Q: The target is orotate phosphoribosyltransferase from Candidatus Marinimicrobia.

Target sequence: MLSPAKRQFIECLMKEGVLKFGSFTLKSGMVSPFFLNFGNIASAEALDLTGKAFANLISESFPGATHLYGPPYKGISLATATVMKHPNRQLAMFYNRKEIKGHGEKGVFVGHTPKTSSTVIMVDDVMTTGGTKLETMELIEEAFGVKVAGVVVAADRRRKQEVTEFPIPLKSLIDLPDLMEYMKAKDPSMADVLNTFYHGGINE

Starting minibinder: MSLSIEAELGGDVEVEYNDDGDVIITAYSLETALEVAREAKKEGAAYIIYLPNATGEEFREIDEVVRELRR

This is the structural model for those sequences.
């Protein structure tokens, strides 16, 4: 059963045009049952709901969190919305410039930067491969001597066989099984398509 | 011409270009989506084809046709 909070979040993403169901024939010839683009999440209503959802997830999964890192650009707005809604009023956020060279420039980070005693959680829009996240985790450790303790994303869009071992805890507001569960009540045949997509049967 | 589909299908499709210059064809029925897919194959064109609110049955039919067209 999909939780009321996840249902509300999915419906918000659909209202904002972030999440669309349908048939997308891509240039590769792959046909995808959904579209997910967080570039459309910008309204006060959407940011308020998303920040509350992240705040709840972080309170549950990382109760010792002191700092949120938001990678540019969507991570910045998401981390900001999250600190505004989190019950710990001392939770703070930081980020870096997108044009950063990735070569250990400590002075490039902006916001409330962490210390070695800090517990840092990365907040981002999607999980795909995780490679950029791994690079950023290394950059943060090099700059501040603190390991990133976890990652939270709005959507984990990985298919089951695309899941690779991630070296630290990763949590999501929603994932593909959640989208499938949402669709069971709306269109059982599309829910079956999503299930097949998740288990890899469509993308041979 | 990305527009032979527009000339042939008229107001049955919407044509957009994204920031990368990709041609995005929105079709509002299964029949139109399939016709766009067949026309793209005939032209050798690489369109992004979107059918909003496709049911699972419509999705599977599009997937089958697209796979068949790719041989």
């Amino acid at each position: 059963m999909l939780s009321p909070a996840k249902r509300q979040f999915i419906e918000c993403l659909m209202k904002e045009g972030v999440l669309k169901f349908g048939s997308f024939t891509l240039k590769s010839g792959m046909v995808s049952p959904f579209f997910l683009n967080f570039g459309n999440i910008a309204s006060a209503e959407a940011l308020d709901l998303t920040g509350k959802a992240f705040a709840n997830l972080i309170s549950e999964s990382f109760p010792g969190a002191t700092h949120l890192y938001g990678p540019p650009y969507k991570g910045i707005s998401l981390a900001t919305a999250t600190v505004m809604k989190h019950p710990n009023r001392q939770l703070a956020m930081f980020y870096n410039r997108k044009e950063i060279k990735g070569h250990g420039e400590k002075g490039v980070f902006v916001g409330h930067t962490p210390k070695t005693s800090s517990t840092v959680i990365m907040v981002d829009d999607v999980m795909t491969t995780g490679g950029t996240k791994l690079e950023t985790m290394e950059l943060i450790e090099e700059a501040f001597g603190v390991k990133v303790a976890g990652v939270v994303v709005a959507a984990d869009r990985r298919r089951k066989q695309e899941v690779t071992e991630f070296p630290i805890p990763l949590k999501s507001l929603i994932d593909l099984p959640d989208l499938m569960e949402y669709m069971k009540a709306k269109d059982p045949s599309m829910a079956d398509v999503l299930n097949t997509f998740y288990h890899g049967g469509i993308n041979e | 011409m990305s527009l032979s589909i527009e000339a042939e299908l008229g107001g049955d499709v919407e044509v957009e270009y994204n920031d990368d210059g990709d041609v995005i064809i929105t079709a509002y029925s299964l029949e139109t989506a399939l016709e766009v897919a067949r026309e793209a194959k005939k032209e050798g064109a690489a369109y992004i084809i979107y059918l909003p609110n496709a049911t699972g049955e419509e999705f599977r039919e599009i997937d089958e046709v697209v796979r068949e067209l790719r041989r």

A: Every structure and binding outcome here is a computed prediction, and none comes from an assay.

Q: The first step swaps A to T at position 46, Y to F at position 50 and A to D at position 54 of the binder. Is complex formation favoured or disfavoured?

A: Strongly disfavoured, by prediction, so the starting design remains the incumbent, the best so far. Its A46 grazes target K27, its strand residue Y50 rests on target F24, and its loop residue A54 lies against target G22 and S23. The variant cannot be placed reliably. Aspartate may suit that close fit poorly, but no swap can be singled out.

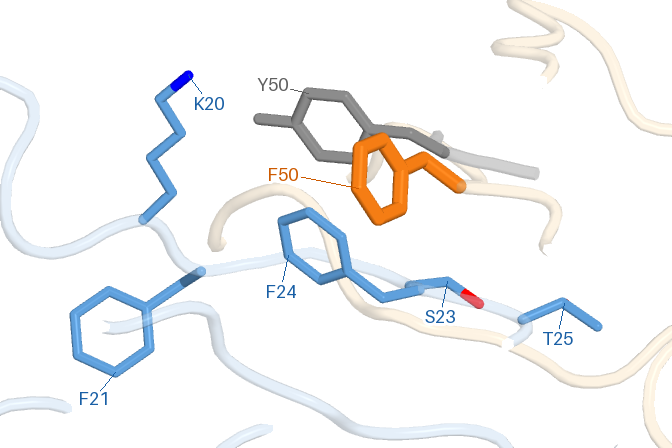
Y to F at position 50, overlaid on the earlier pose, with the old side chain gray, the new one orange and target residues including K20, F21 and F24 blue. Each close-up shows one of several predicted models, with close polar atoms joined by dashes; the description keeps to bonds found in a majority of the models.

Q: Does the binder bind better with E to Q at position 57, in its third helix?

A: No, predicted binding is about the same, and the swap is dropped. E57 hydrogen-bonds to target S189 but sits near the like charge of target D187. Glutamine makes no lasting contact, so relief from repulsion may offset the lost bond.

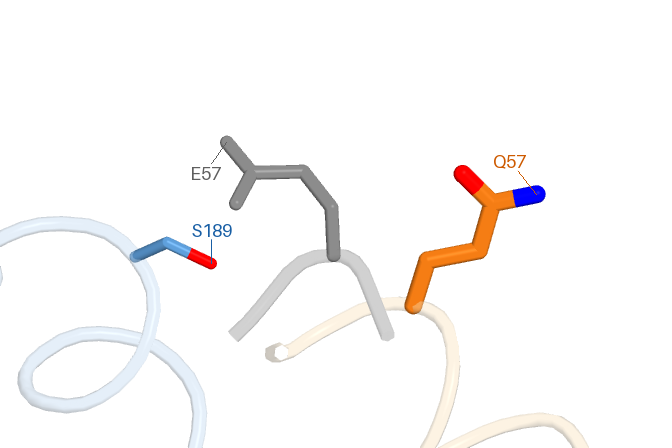
E to Q at position 57, with target S189.

Q: Do N to D at position 53, F to W at position 59 and R to E at position 70 bring stronger binding than the incumbent's?

A: No, modelled binding matches the incumbent, which stays. Loop position 53 skims target F21 and G22 either way. In the third helix, tryptophan covers the same patch as phenylalanine: target S23, V31, S32, P33 and V193. Glutamate gives up R70's hydrogen bond to the backbone of target S28. The patch seems to accept a larger aromatic ring, though opposing effects could be cancelling.

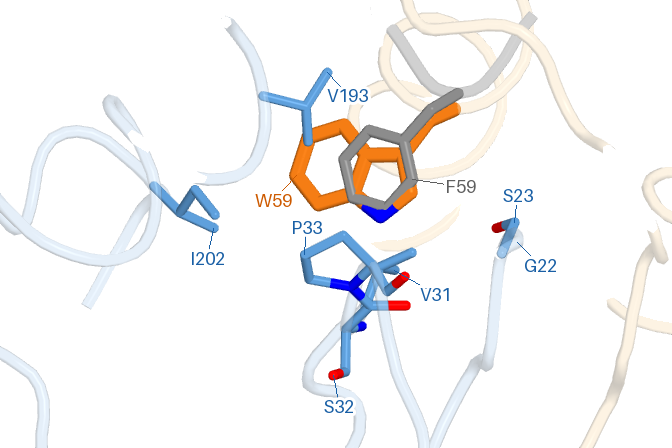
F to W at position 59, with target S23, V31, P33 and V193.

Q: What's the effect of G to Q at position 56, where the third helix begins?

A: Neutral, as computed, so glycine stays. Its backbone hydrogen bonds to target D187 and S189 give way to glutamine packing against target V193. Elsewhere, binder D19 and D20 gain salt bridges to target K74, while binder A54 leaves target G22. These changes apparently balance out.

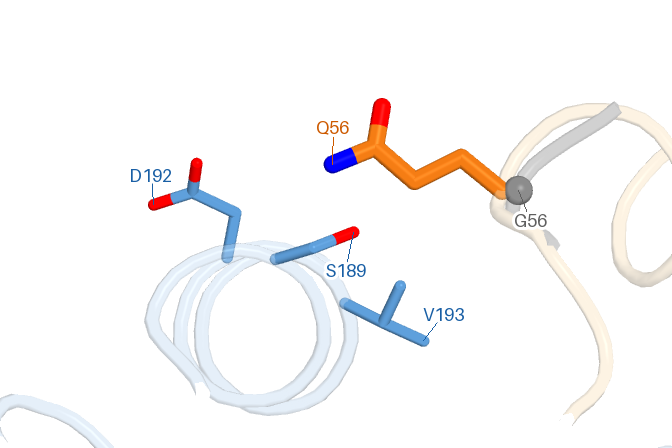
G to Q at position 56, with the old binder overlaid on the new pose beside target S189, D192 and V193.

Q: Would E to L at position 43, in the second helix, be a gain or a loss?

A: A predicted gain, and this variant becomes the incumbent. Neither residue has a lasting contact with the target, so the contacts don't explain it. Leucine favours helices and might steady the binder's own fold, but that is conjecture.

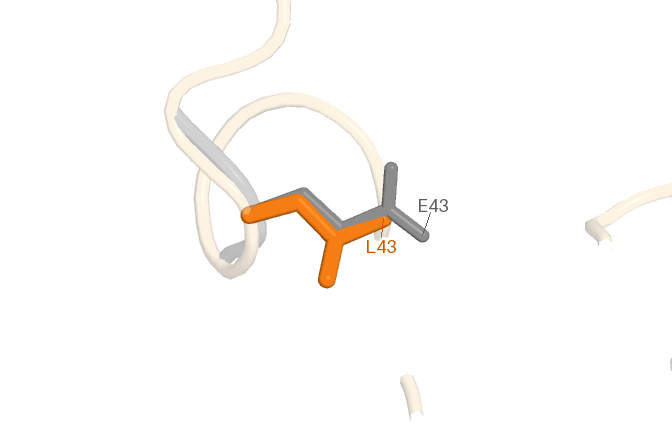
E to L at position 43, with the old binder overlaid on the new pose and no target residue near enough to draw.

Q: How does A to Y at position 54 compare with the incumbent?

A: It is expected to underperform by a wide margin and is dropped. The small loop alanine sits against target G22. Tyrosine hydrogen-bonds to that residue's backbone and also reaches target S23 and M190, while binder E16 and I24 pick up target K20 and F35, respectively. However, binder I49 loses its packing on target T25, and binder F59 leaves target M190. The bulky ring may disturb the seating of its neighbours, at a cost the added contacts cannot repay.

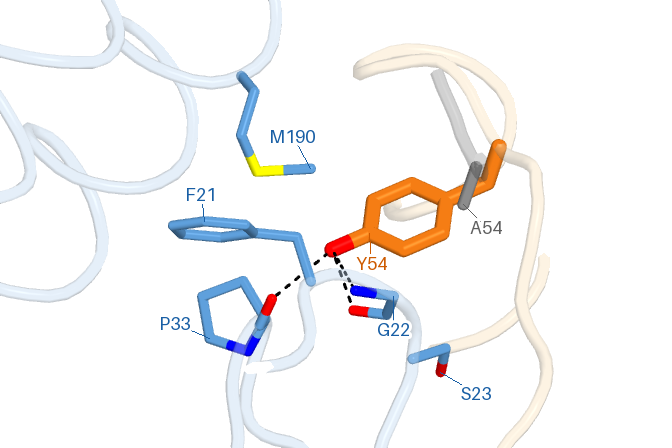
A to Y at position 54, with target G22, S23 and M190.

Q: Is complex formation favoured or disfavoured by F to Q at position 59?

A: Heavily disfavoured in the prediction, so F59 stays. Its ring lies across target S23, V31, S32, P33, M190, V193 and I202. Glutamine hydrogen-bonds to target S23 and the S32 backbone but abandons V31, M190 and I202. Binder Y50 also loses its bond to the backbone of target F21. Polar bonds seem a poor substitute for covering this largely hydrophobic patch.

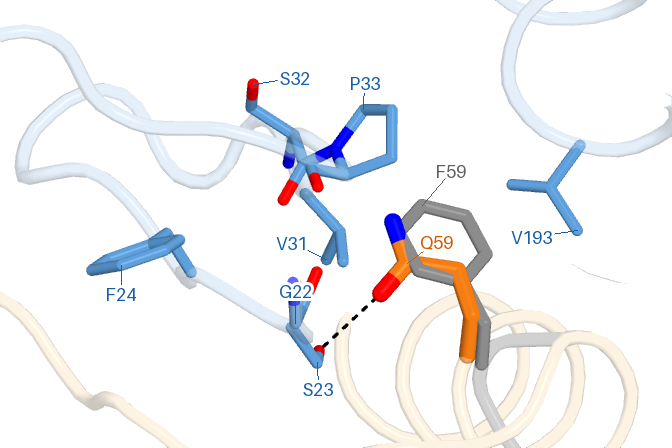
F to Q at position 59, with target S23, V31, S32, P33 and V193.

Q: Does the binder bind better with R to K at position 67, further along that helix?

A: No, computed binding is about the same, and arginine is retained. R67 has no persistent partner on the target, whereas lysine hydrogen-bonds to the backbone of target I202. The charge is unchanged, and a bond from such a flexible side chain may be worth little.

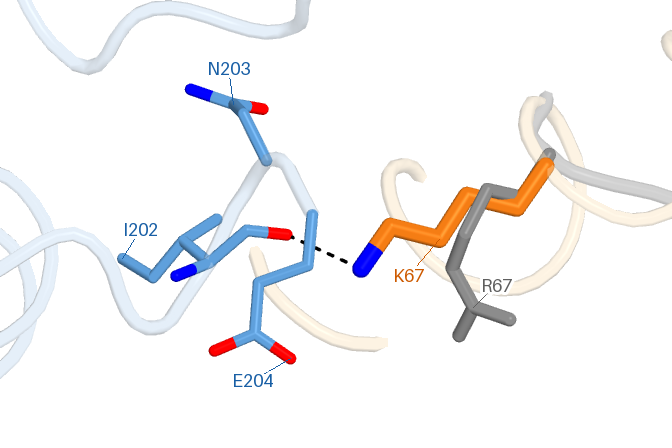
R to K at position 67, with target I202, N203 and E204.

Q: Do N to K at position 18, N to T at position 53 and I to T at position 62 bring stronger binding?

A: No, predicted binding weakens sharply, and the incumbent stands. N18, in the first strand, only brushes target F35 and N37, as N53 does target F21. I62, in the third helix, presses against target V31. The variant has no dependable placement. A smaller, more polar residue beside that valine is a plausible cause, but the swaps aren't separated.

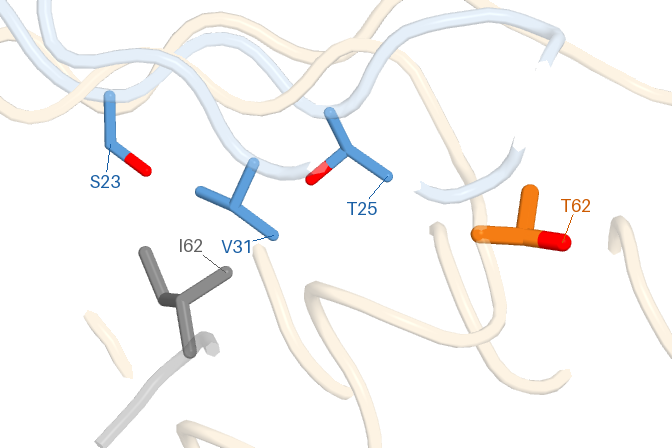
I to T at position 62, overlaid on the earlier pose, with target S23, T25 and V31.

Q: What's the effect of E to Q at position 16, I to L at position 48 and D to N at position 63?

A: Negative, and strongly so in the model; none is kept. Position 16 loses a faint touch on target K20, while position 63 stays against target V31. In the third strand, I48 meets target F35, but leucine meets target L26 and K27 instead. Binder Y50 loses its bond to target F21, although binder N53, E57 and R60 gain contacts with target F21, S189 and V193, respectively. Altered packing along the strand may be responsible, though no swap is isolated.

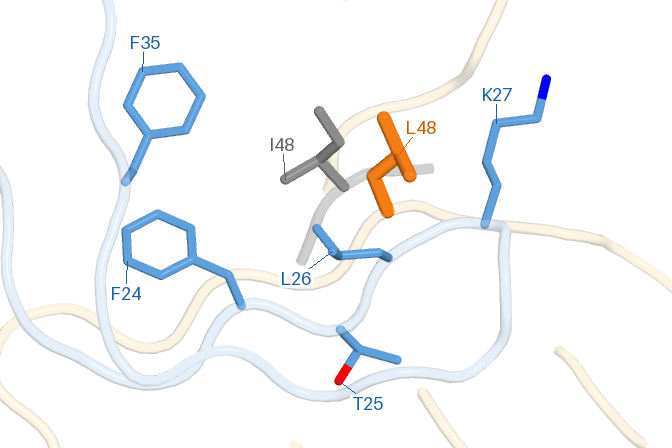
I to L at position 48, with target L26, K27 and F35.

Q: Would T to N at position 55 be a gain or a loss?

A: A large predicted loss, so threonine stays. It sits in the loop before the third helix and only skims target D187, S189 and M190, yet with asparagine no convincing complex emerges. Such light contacts don't explain that. Threonine may cap the helix or shape the loop.

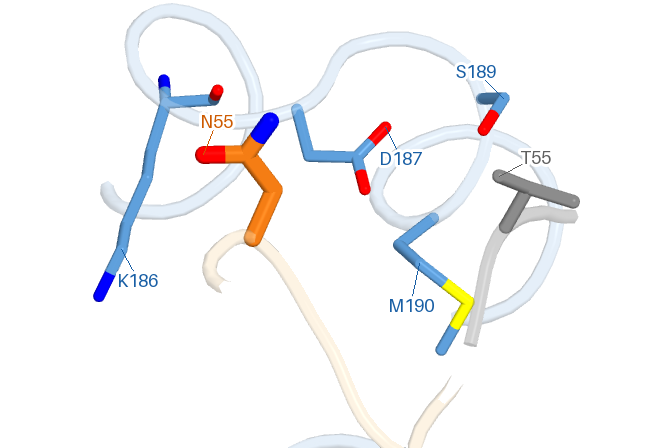
T to N at position 55, overlaid on the earlier pose, with target D187, S189 and M190.

Q: How does a step combining Y to L at position 50, T to N at position 55 and D to G at position 63 compare with the incumbent?

A: It is expected to fall far short and is discarded. In the incumbent, Y50 lies against target K20 and F24 and bonds to the F21 backbone, while D63 rests on target V31. The variant's position on the target is uncertain. Asparagine at position 55 is already damaging alone, so this says little about losing the ring or putting flexible glycine in a helix.

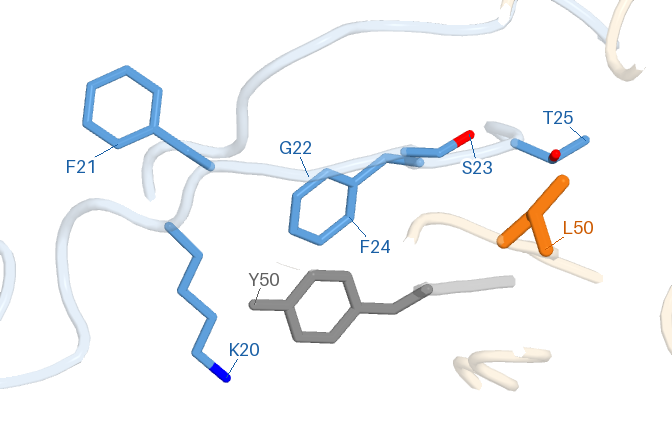
Y to L at position 50, overlaid on the earlier pose, with target K20, F21 and F24.

Q: Is complex formation favoured or disfavoured by I to K at position 62?

A: Greatly disfavoured, as modelled, so isoleucine remains. Lysine trades packing against target V31 for hydrogen bonds to target T25 and the S23 backbone. Binder E16 gains a salt bridge to target K20, and binder F59 loses target M190. This site probably wants a nonpolar side chain, which also fits the earlier step that put threonine here.

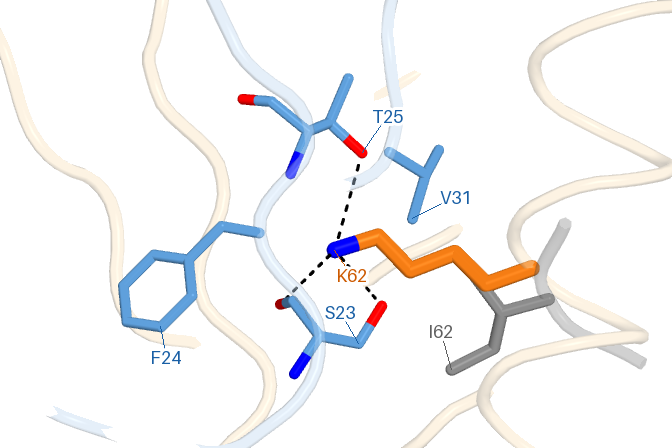
I to K at position 62, with target S23, T25 and V31.

Q: Does the binder bind better with I to W at position 48?

A: No, it is predicted to bind far worse, and the swap is rejected. Tryptophan keeps isoleucine's contact with target F35 and adds target F24 and L26, but binder Y50 loses its bond to the backbone of target F21. That bond also disappears in the step with leucine here, suggesting that shape matters more than hydrophobic bulk.

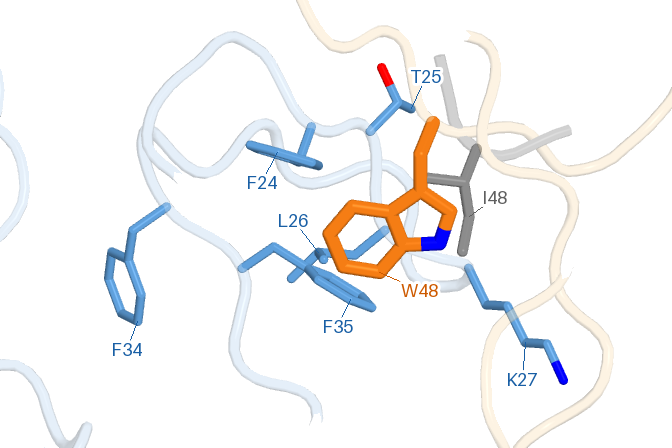
I to W at position 48, with target F24, L26 and F35.

Q: Do D to N at position 19, I to A at position 49 and T to M at position 55 bring stronger binding?

A: No, computed binding is much weaker, and the incumbent holds. Loop residues D19 and T55 touch the target only lightly, but I49 pairs backbone to backbone with target T25 and packs against it. The variant finds no trustworthy fit. Alanine may weaken the strand, or losing T55 may again matter; the step cannot tell these apart.

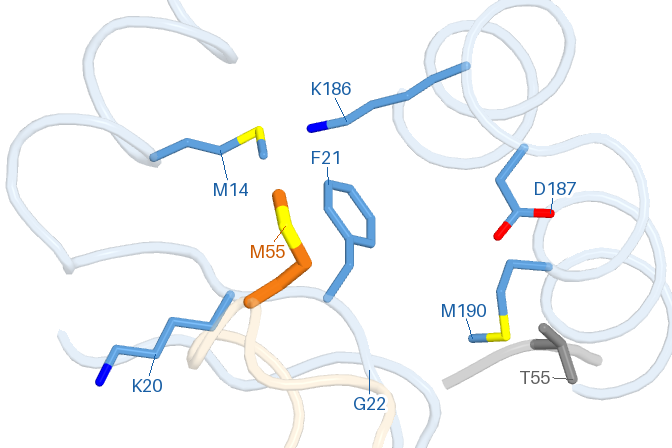
T to M at position 55, overlaid on the earlier pose, with target F21, D187 and M190.

Q: What's the effect of E to R at position 16, in the first strand?

A: Neutral, by prediction, and it isn't carried forward. Glutamate hardly reaches target K20, and arginine holds no contact. Tolerance of a reversed charge suggests this position contributes little.

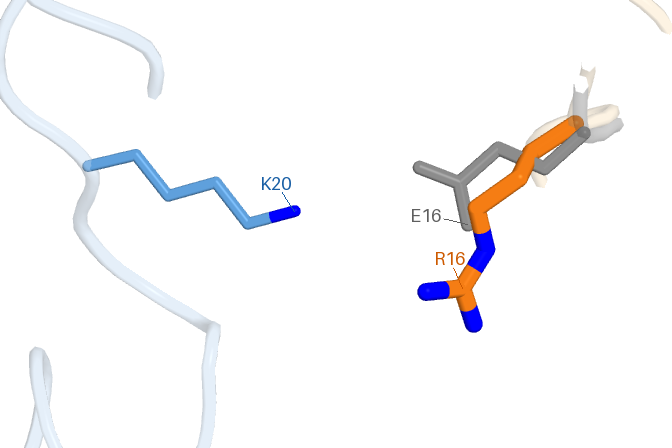
E to R at position 16, with target K20.

Q: Would L to I at position 3, A to V at position 37 and R to Y at position 60 be a gain or a loss?

A: A large loss in the model, so all are dropped. L3 and A37, in the first and second helices, have no stable target contact, while R60 in the third forms a salt bridge with target D192. No reliable arrangement emerges for the variant. The cause could be the missing bridge, or beta-branched residues straining the binder's helices.

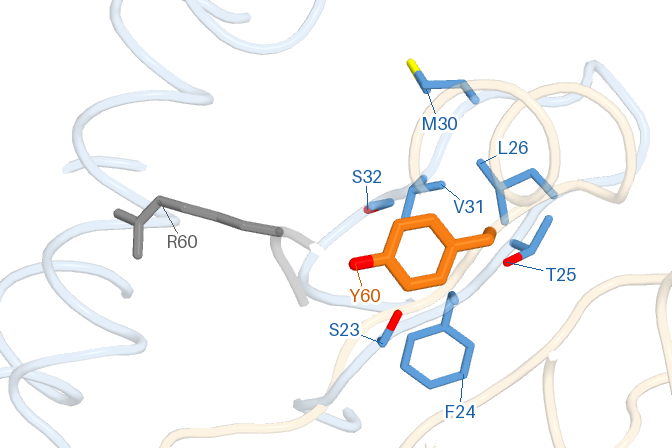
R to Y at position 60, overlaid on the earlier pose, with target S23, T25 and V31.

Q: How does a step with E to S at position 16, N to A at position 18 and G to A at position 56 compare with the incumbent?

A: It is expected to outperform the incumbent and replaces it. Serine drops the faint contact with target K20. A18 settles against target F35, which asparagine only brushed, and A56 packs against target S189 in place of glycine's backbone bond. Binder D19 gains packing on target N37 and a bond to the G39 backbone, while binder F59 loses target M190 and I202. A closer fit and a firmer helix may both help, but the credit belongs to the swaps together.

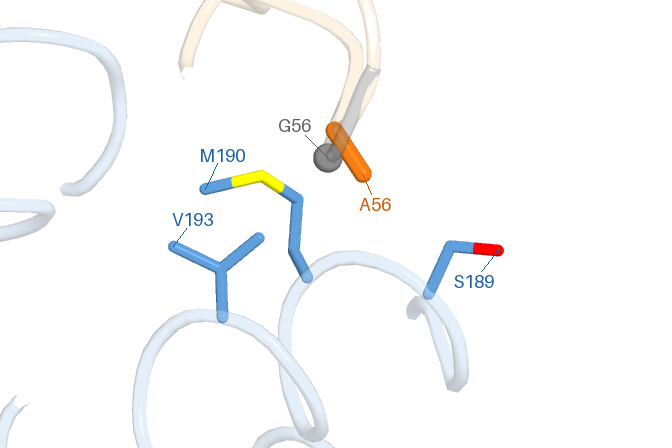
G to A at position 56, with target S189, M190 and V193.

Q: Which design is best overall?

A: This one, with the sequence: MSLSIEAELGGDVEVSYADDGDVIITAYSLETALEVAREAKKLGAAYIIYLPNATAEEFREIDEVVRELRR

It carries E to S at position 16, N to A at position 18, E to L at position 43 and G to A at position 56. Its predicted binding is far better than the starting design's, and its interface is modelled with confidence.

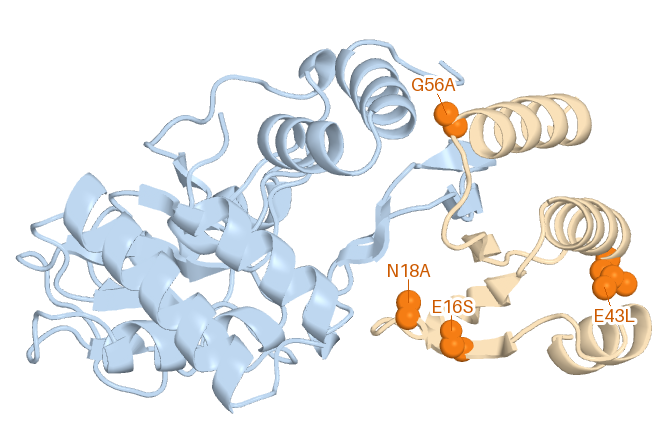
The whole final complex, with the target pale blue, the binder pale orange and side chains that differ from the start as orange spheres.

Q: What does this target want from a binder?

A: The predictions favour a binder strand whose I49 and L51 pair with the backbone of target T25 and S23. Along it, they favour isoleucine at position 48 against target F35, and tyrosine at position 50 against target K20 and F24, bonded to the F21 backbone.

The third helix supplies the adjoining surface: an aromatic ring at position 59 over target V31, P33 and V193, and nonpolar I62 and V66 against target V31. At the edges, the best design has small alanines at positions 18, 54 and 56, and a salt bridge from its D22 to target K27. Binder T55 and L43 are favoured despite little or no contact.

The predictions argue against polar replacements at positions 59 and 62, bulky rings at positions 48 and 54, and asparagine at position 55. Extra hydrogen bonds or contacts do not appear to compensate when this central packing is disturbed.